Researcher: How does a small protein hold on to a surface that mixes positive charges, hydrophobic side chains and the exposed backbone of a strand? That is the problem at this site on a host attachment protein from unclassified Gammaproteobacteria.

The target sequence is: MCSSLVIVAESSRARIFEMVNPGKPLTEIKDMVHPGSRAHAHDLTADLPGRSFDSRGQARHAMVDAMDVKEQQALLFAEQLAAYINTECRNNNLERLYIVAAPHFLGQLRKKLDAAAKHHIARQLNKNLVTMDEATIRKHLF

The starting minibinder is: QFIEEEEGGSTRIVIIEADNIDDALDYLYERMEKNGFNLFELLFPPYEEGGKRFYRFRIYKDQ

Predicted structure:
Amino acid sequence: MCSSLVIVAESSRARIFEMVNPGKPLTEIKDMVHPGSRAHAHDLTADLPGRSFDSRGQARHAMVDAMDVKEQQALLFAEQLAAYINTECRNNNLERLYIVAAPHFLGQLRKKLDAAAKHHIARQLNKNLVTMDEATIRKHLF
Amino acid sequence: QFIEEEEGGSTRIVIIEADNIDDALDYLYERMEKNGFNLFELLFPPYEEGGKRFYRFRIYKDQ
Repeated sequence: MCSSLVIVAESSRARIFEMVNPGKPLTEIKDMVHPGSRAHAHDLTADLPGRSFDSRGQARHAMVDAMDVKEQQALLFAEQLAAYINTECRNNNLERLYIVAAPHFLGQLRKKLDAAAKHHIARQLNKNLVTMDEATIRKHLF
Repeated sequence: QFIEEEEGGSTRIVIIEADNIDDALDYLYERMEKNGFNLFELLFPPYEEGGKRFYRFRIYKDQ
């Protein structure tokens, strides 16, 4: 029996479900959470935001630094998730791939998917449903 | 590149001529973003006609 995967993701978390029988409840098989705090070795930049001497320059600088780190973490997570998906799609028993993800993260993710994975995509929804229960996720996608 | 749409509420059929799925998806994403579509379904199988490959999608708005 071939099964299908349902990927529900945003920039720091992905929930992965197995679908064996269409129309039946999905089975969550993996919950990936990116450990961004360890990759934020420069979180010590937080030492700087509390010292505002020129609100325009200093506040903007601190905000840009935080955004760069968040974007880097999202890209690293997209690579991690894509590697998982690419491996699963190369296993001969995967039938279809269904992807639900926050729009910006989905753009990052699809750039890391290989051709085999892209050929498996049966449906894709640009929506962040990571915190929703299985029934809600299933209803939005199917 | 050839695109065909059916009118009828929030659902369209889109047919894209492309050499591979990567190119087809790139065109599809651009069109969906411009027009507020957020769900697609790939309609299998892709087909070939006149030496050209076609990918068929159903797209949905405001899902």

Modeller: The structures, and every verdict on whether binding rises, falls or holds, are computed rather than measured. In the starting model, the binder's third strand pairs with the target's backbone from A122 to N126, while its helix lies against the target's R110, K118 and H119. Each trial makes a mutation in the binder and is compared with the running best.

Researcher: Start with D23→E, in the helix, where the aspartate has no steady contact with the target. Quick sanity check on the prediction: gain, loss or wash?

Modeller: A wash, so the starting design stays. Glutamate keeps the charge and reaches a little farther, but it finds no lasting partner either.

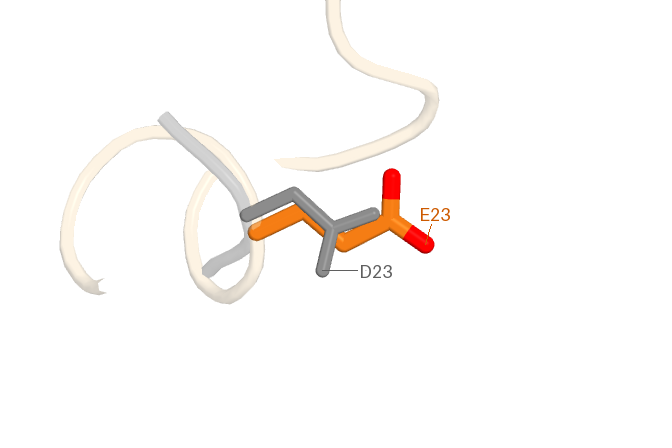
D23→E, with no target residue near enough to draw; close-ups show the old side chain in gray, the new one in orange and target residues in blue. These views use one predicted model apiece and draw its polar contacts as dashes; the text goes by what most predictions agree on, which may be fewer bonds.

Researcher: Y60, on the fifth strand, only grazes the target's R123. Would Y60→S tighten or loosen the modelled grip?

Modeller: Tighten it, and this becomes the running best. Serine makes no steady contact itself, but the binder's nearby D62 now packs on the target's L125, forms a salt bridge with K127 and hydrogen-bonds to H140. The salt bridge from the binder's D26 to the target's R110 is lost. Removing the ring may let the binder's tail settle against the target.

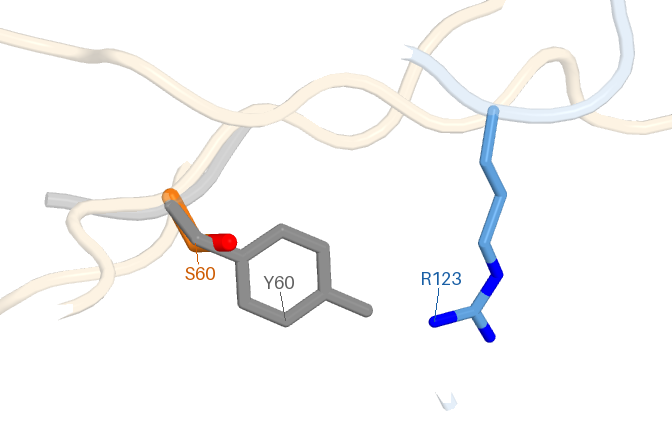
Y60→S, shown with the target's R123.

Researcher: E41, in the pairing strand, packs against the target's R123 and forms a salt bridge with it. True or false: E41→Y would boost predicted affinity.

Modeller: False; predicted affinity drops sharply, and E41 stays. The variant cannot be placed on the target with confidence, so there are no new contacts to read. Tyrosine can stack against arginine in principle, but it lacks the negative charge that probably matters here.

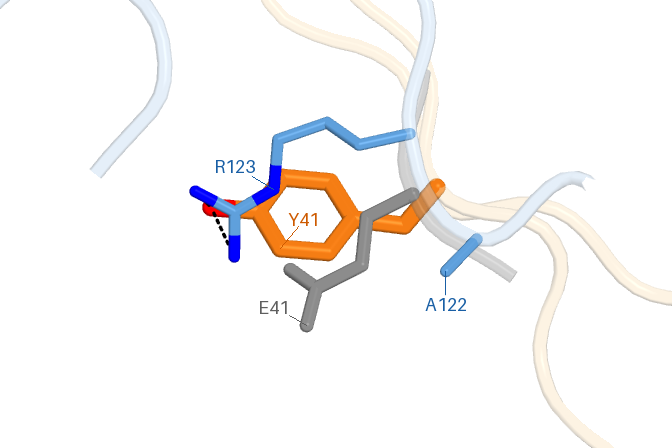
E41→Y, shown with the target's A122 and R123.

Researcher: Tryptophan would offer a broader ring to that same arginine in place of the salt bridge. Does E41→W cost us any predicted binding?

Modeller: Yes, a great deal, and again no reliable binding arrangement emerges. A larger aromatic face apparently does not replace the charge pair, though bulk could also be a problem.

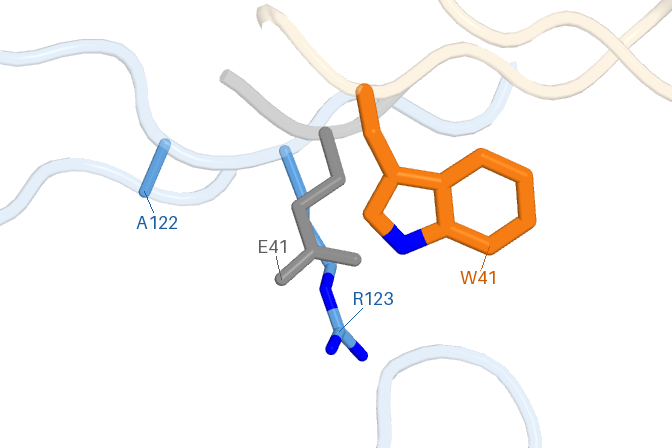
E41→W beside the target's A122 and R123.

Researcher: L25, in the helix, packs against the target's K118. Tag the prediction for L25→E: better, worse or tie.

Modeller: Worse, by a wide margin, so leucine stays. The glutamate does not pair with K118 and only brushes the target's R110 and Q124. The binder's I21 loses the target's H119, and its Y29 loses both packing and a hydrogen bond with Q124. The D26 salt bridge returns, and the binder's N38 and D62 pick up contacts, without making up the loss. Lysine has a long hydrocarbon stem, and covering it with leucine probably helps seat the helix.

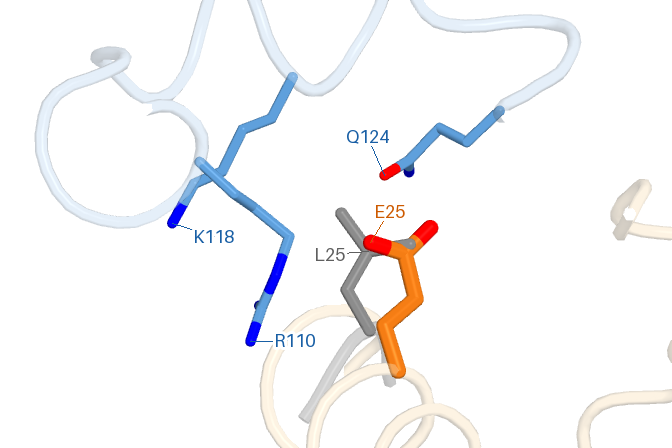
L25→E, shown with the target's R110, K118 and Q124.

Researcher: L42, in the pairing strand, meets the target's A122 through a backbone hydrogen bond. What is the forecast for L42→T: gain, loss or wash?

Modeller: A large predicted gain, making this the running best, with S60 carried along. Threonine keeps the backbone bond, packs on A122 and adds a hydrogen bond to the backbone of the target's I121. In the helix, I21 gains packing on the target's A115, and D26 regains its salt bridge with R110. Threonine suits strands, and its hydroxyl can satisfy a backbone group that leucine's side chain cannot, which likely secures this end of the pairing.

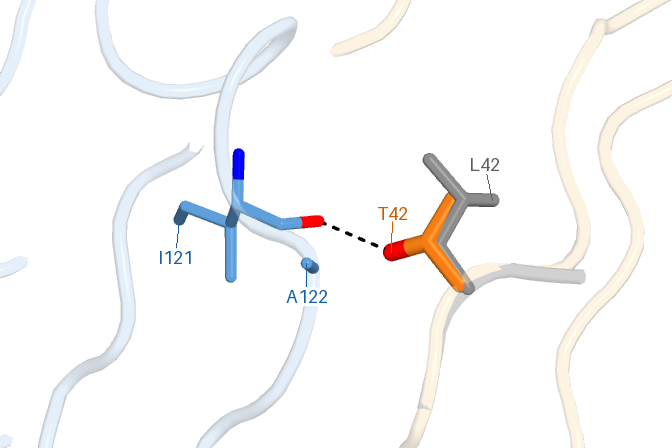
L42→T, shown with the target's I121 and A122.

Researcher: D22, in the helix, forms a salt bridge with the target's K118. Is D22→T expected to tighten or loosen the hold?

Modeller: Neither, likely, so D22 remains. Threonine hydrogen-bonds to the same lysine, suggesting that a neutral polar partner is enough at this position.

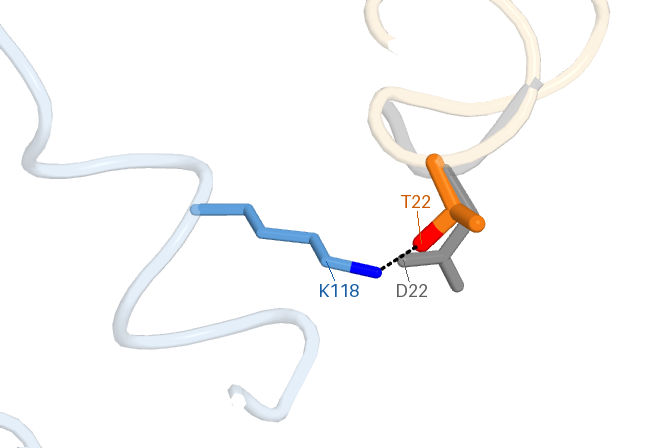
D22→T beside the target's K118.

Researcher: Back to E41 and its packing and salt bridge with the target's R123. True or false: E41→L would raise computed affinity.

Modeller: False; it falls steeply, with no trustworthy model of the complex. Leucine is much closer to glutamate in size than the aromatics are, so bulk alone is a poor explanation. What all these replacements share is the missing carboxylate, and E41 is kept.

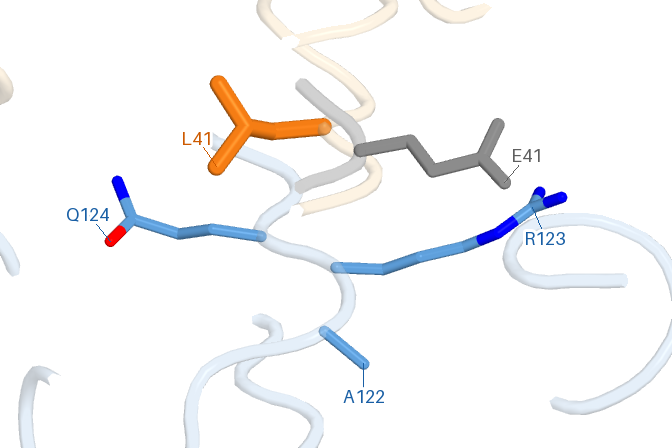
E41→L, laid onto the earlier design's pose, with the target's A122, R123 and Q124.

Researcher: S60 has no steady contact with the target. Now that T42 is in place, does the reversal S60→Y cost anything in modelled binding?

Modeller: No cost; predicted binding holds, and S60 stays in the running best. Tyrosine again skims the target's R123, and the binder's D62 loses its contacts with L125, K127 and H140. So the tail's contacts do track with serine, but their value seems to depend on the rest of the design. Perhaps T42 anchors the binder well enough to make them dispensable.

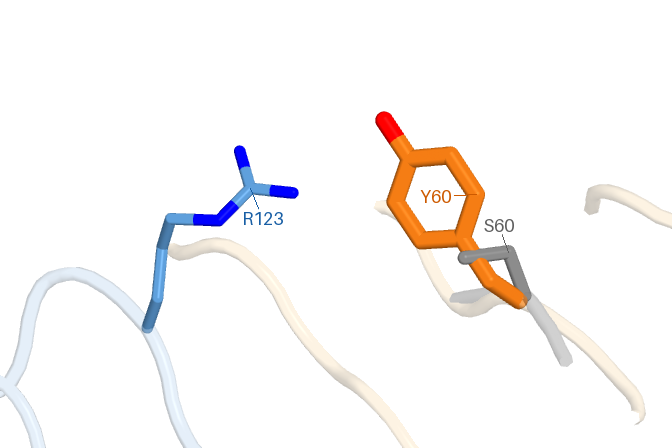
S60→Y, shown with the target's R123.

Researcher: G8, in the first strand, makes no lasting contact with the target. Is G8→S predicted to be better, worse or a tie?

Modeller: A tie, and glycine stays. Serine adds a small polar side chain, but it does not engage the target either.

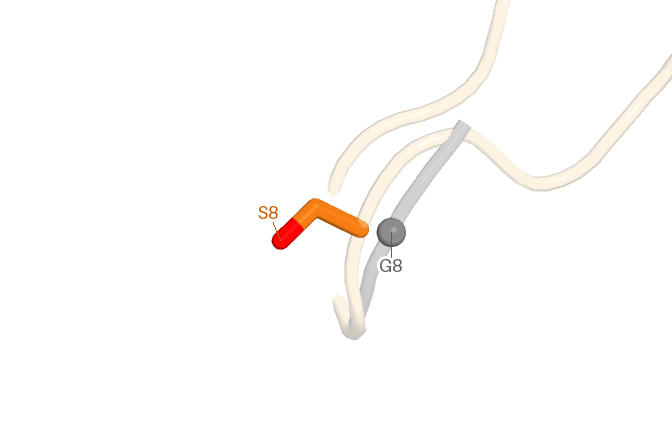
G8→S, with no target residue close enough to draw.

Researcher: I13, in the second strand, also lacks a steady target contact. Quick check on I13→F: computed gain, loss or wash?

Modeller: A wash, so it is not carried forward. The ring finds no partner on the target, and the extra bulk appears to be tolerated away from the interface.

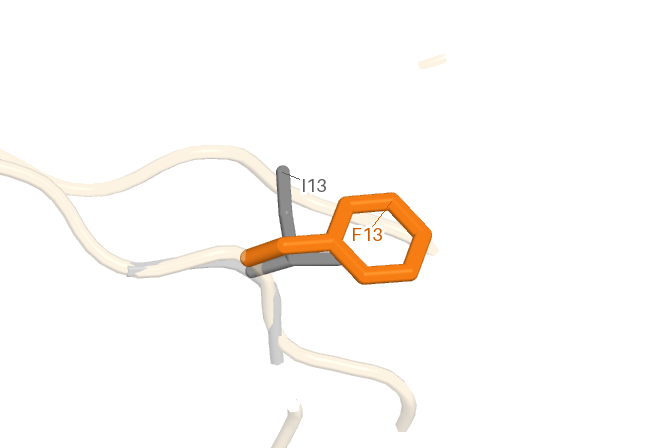
I13→F, with no target residue in drawing range.

Researcher: F40 packs on the target's I121 and Q124, and its backbone hydrogen-bonds to that of Q124. Would F40→Y tighten or loosen the predicted grip?

Modeller: Loosen it, so F40 stays. Tyrosine keeps the same packing partners and backbone bond, so the contacts do not explain the loss. One possibility is that the added hydroxyl sits poorly in a snug, partly hydrophobic spot.

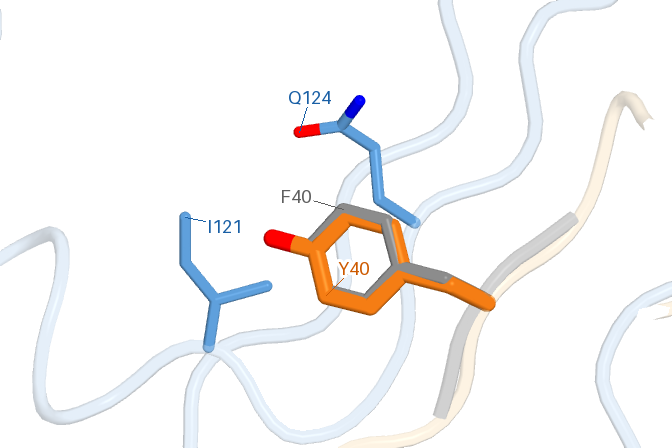
F40→Y, shown with the target's I121 and Q124.

Researcher: Q63, at the binder's C-terminus, makes a backbone hydrogen bond to the target's K127. True or false: Q63→N would improve predicted affinity.

Modeller: False; it stays level, and Q63 remains. Asparagine keeps the bond, as makes sense for a contact that uses the backbone and need not depend on side-chain length.

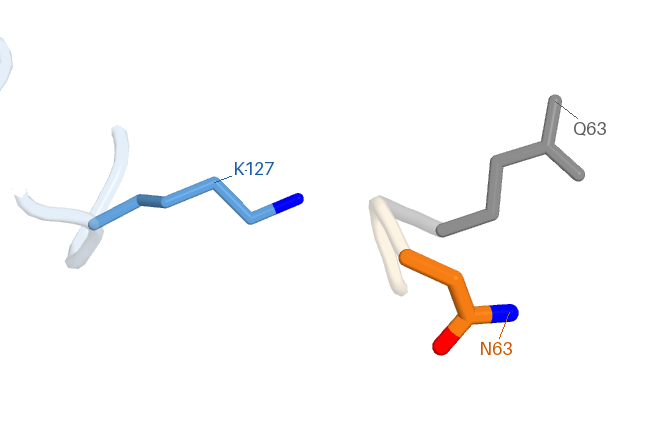
Q63→N beside the target's K127.

Researcher: F40→D puts an acid where the ring rests on the target's I121 and Q124. Does that cost us binding in the prediction?

Modeller: Yes, heavily. The variant has no dependable placement on the target and is set aside. Although the site is rich in positive charge, this spot lies against isoleucine, where a short carboxylate would probably give up packing and be costly to shield from water.

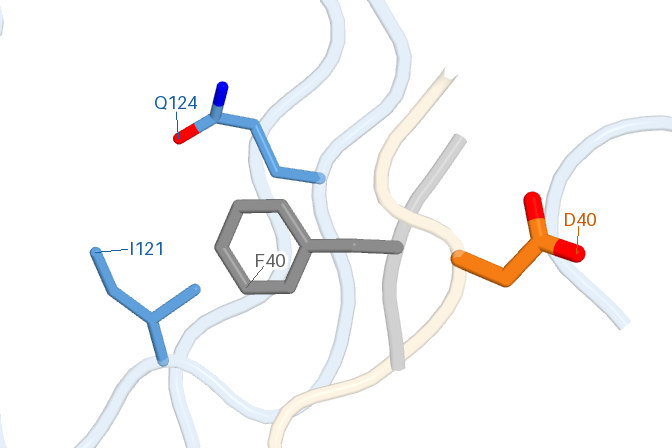
F40→D, laid onto the earlier design's pose, with the target's I121 and Q124.

Researcher: F40→I offers the same target residues, I121 and Q124, a branched hydrocarbon in place of the ring. Tag its computed result: better, worse or tie.

Modeller: Much worse, and the way it would sit on the target is uncertain. Hydrophobicity alone seems insufficient. Since tyrosine suffers less than isoleucine or aspartate, the flat ring's shape and reach probably matter, with unmodified phenylalanine fitting best.

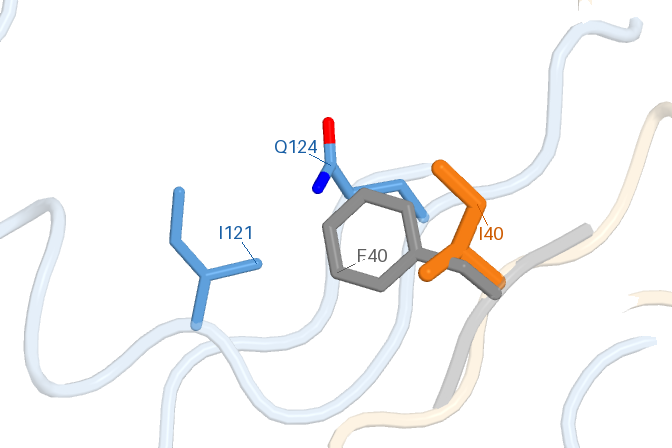
F40→I, shown with the target's I121 and Q124.

Researcher: I21, in the helix, packs on the target's A115, K118 and H119. For I21→V, is the prediction a gain, a loss or a wash?

Modeller: A wash, so I21 stays. The smaller valine reaches the same partners, which seems to be enough. The binder's D26 loses its salt bridge to the target's R110 with no evident penalty.

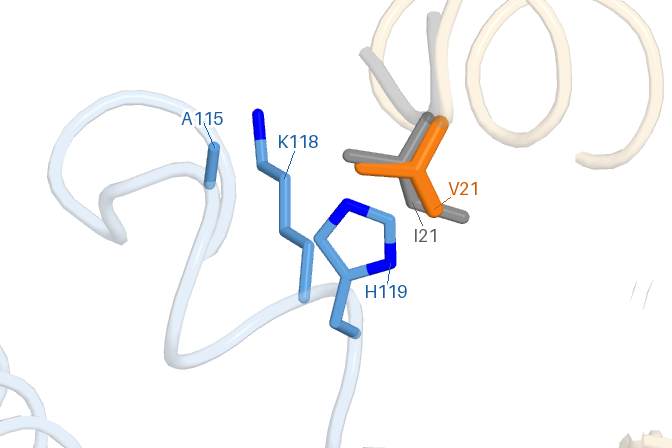
I21→V, shown with the target's A115, K118 and H119.

Researcher: Which design comes out best overall?

Modeller: The one carrying Y60→S and L42→T. It is predicted to bind far better than the start, and its interface is modelled with confidence.

Its sequence is: QFIEEEEGGSTRIVIIEADNIDDALDYLYERMEKNGFNLFETLFPPYEEGGKRFYRFRISKDQ

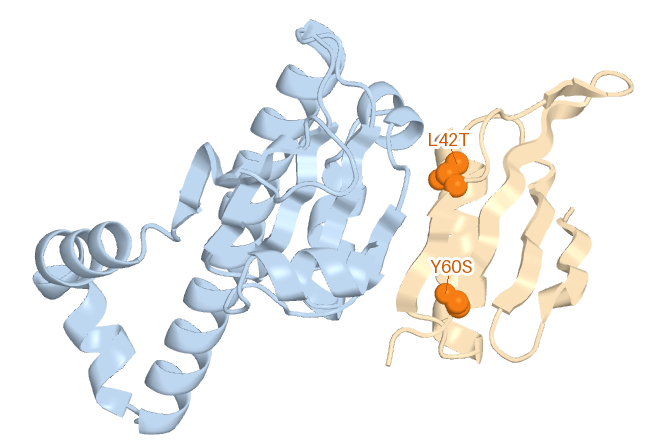
The whole final complex, with the target in pale blue, the binder in pale orange and the side chains that differ from the start as orange spheres.

Researcher: So what does this target want from a binder?

Modeller: The predictions favor a strand that pairs with the target's exposed backbone through binder positions 38, 40 and 42. Along it, they favor phenylalanine at 40 against the target's I121 and Q124, a negative charge at 41 for R123, and threonine at 42 to bond with the backbone of I121.

On the binder's helix, they favor leucine at 25 against the target's K118, with a branched hydrophobic residue at 21 and a polar partner for that lysine at 22. The binder's Y29 also contacts the target's R110 and Q124, though it is never varied. Serine at 60 goes with extra tail contacts, but these look optional once T42 is present, and the D26 salt bridge also appears dispensable.

The changes to avoid, on these predictions, are an aromatic or aliphatic residue at 41, losing the ring or adding a hydroxyl at 40, and putting an acid at 25 or 40 simply because the target is positively charged nearby.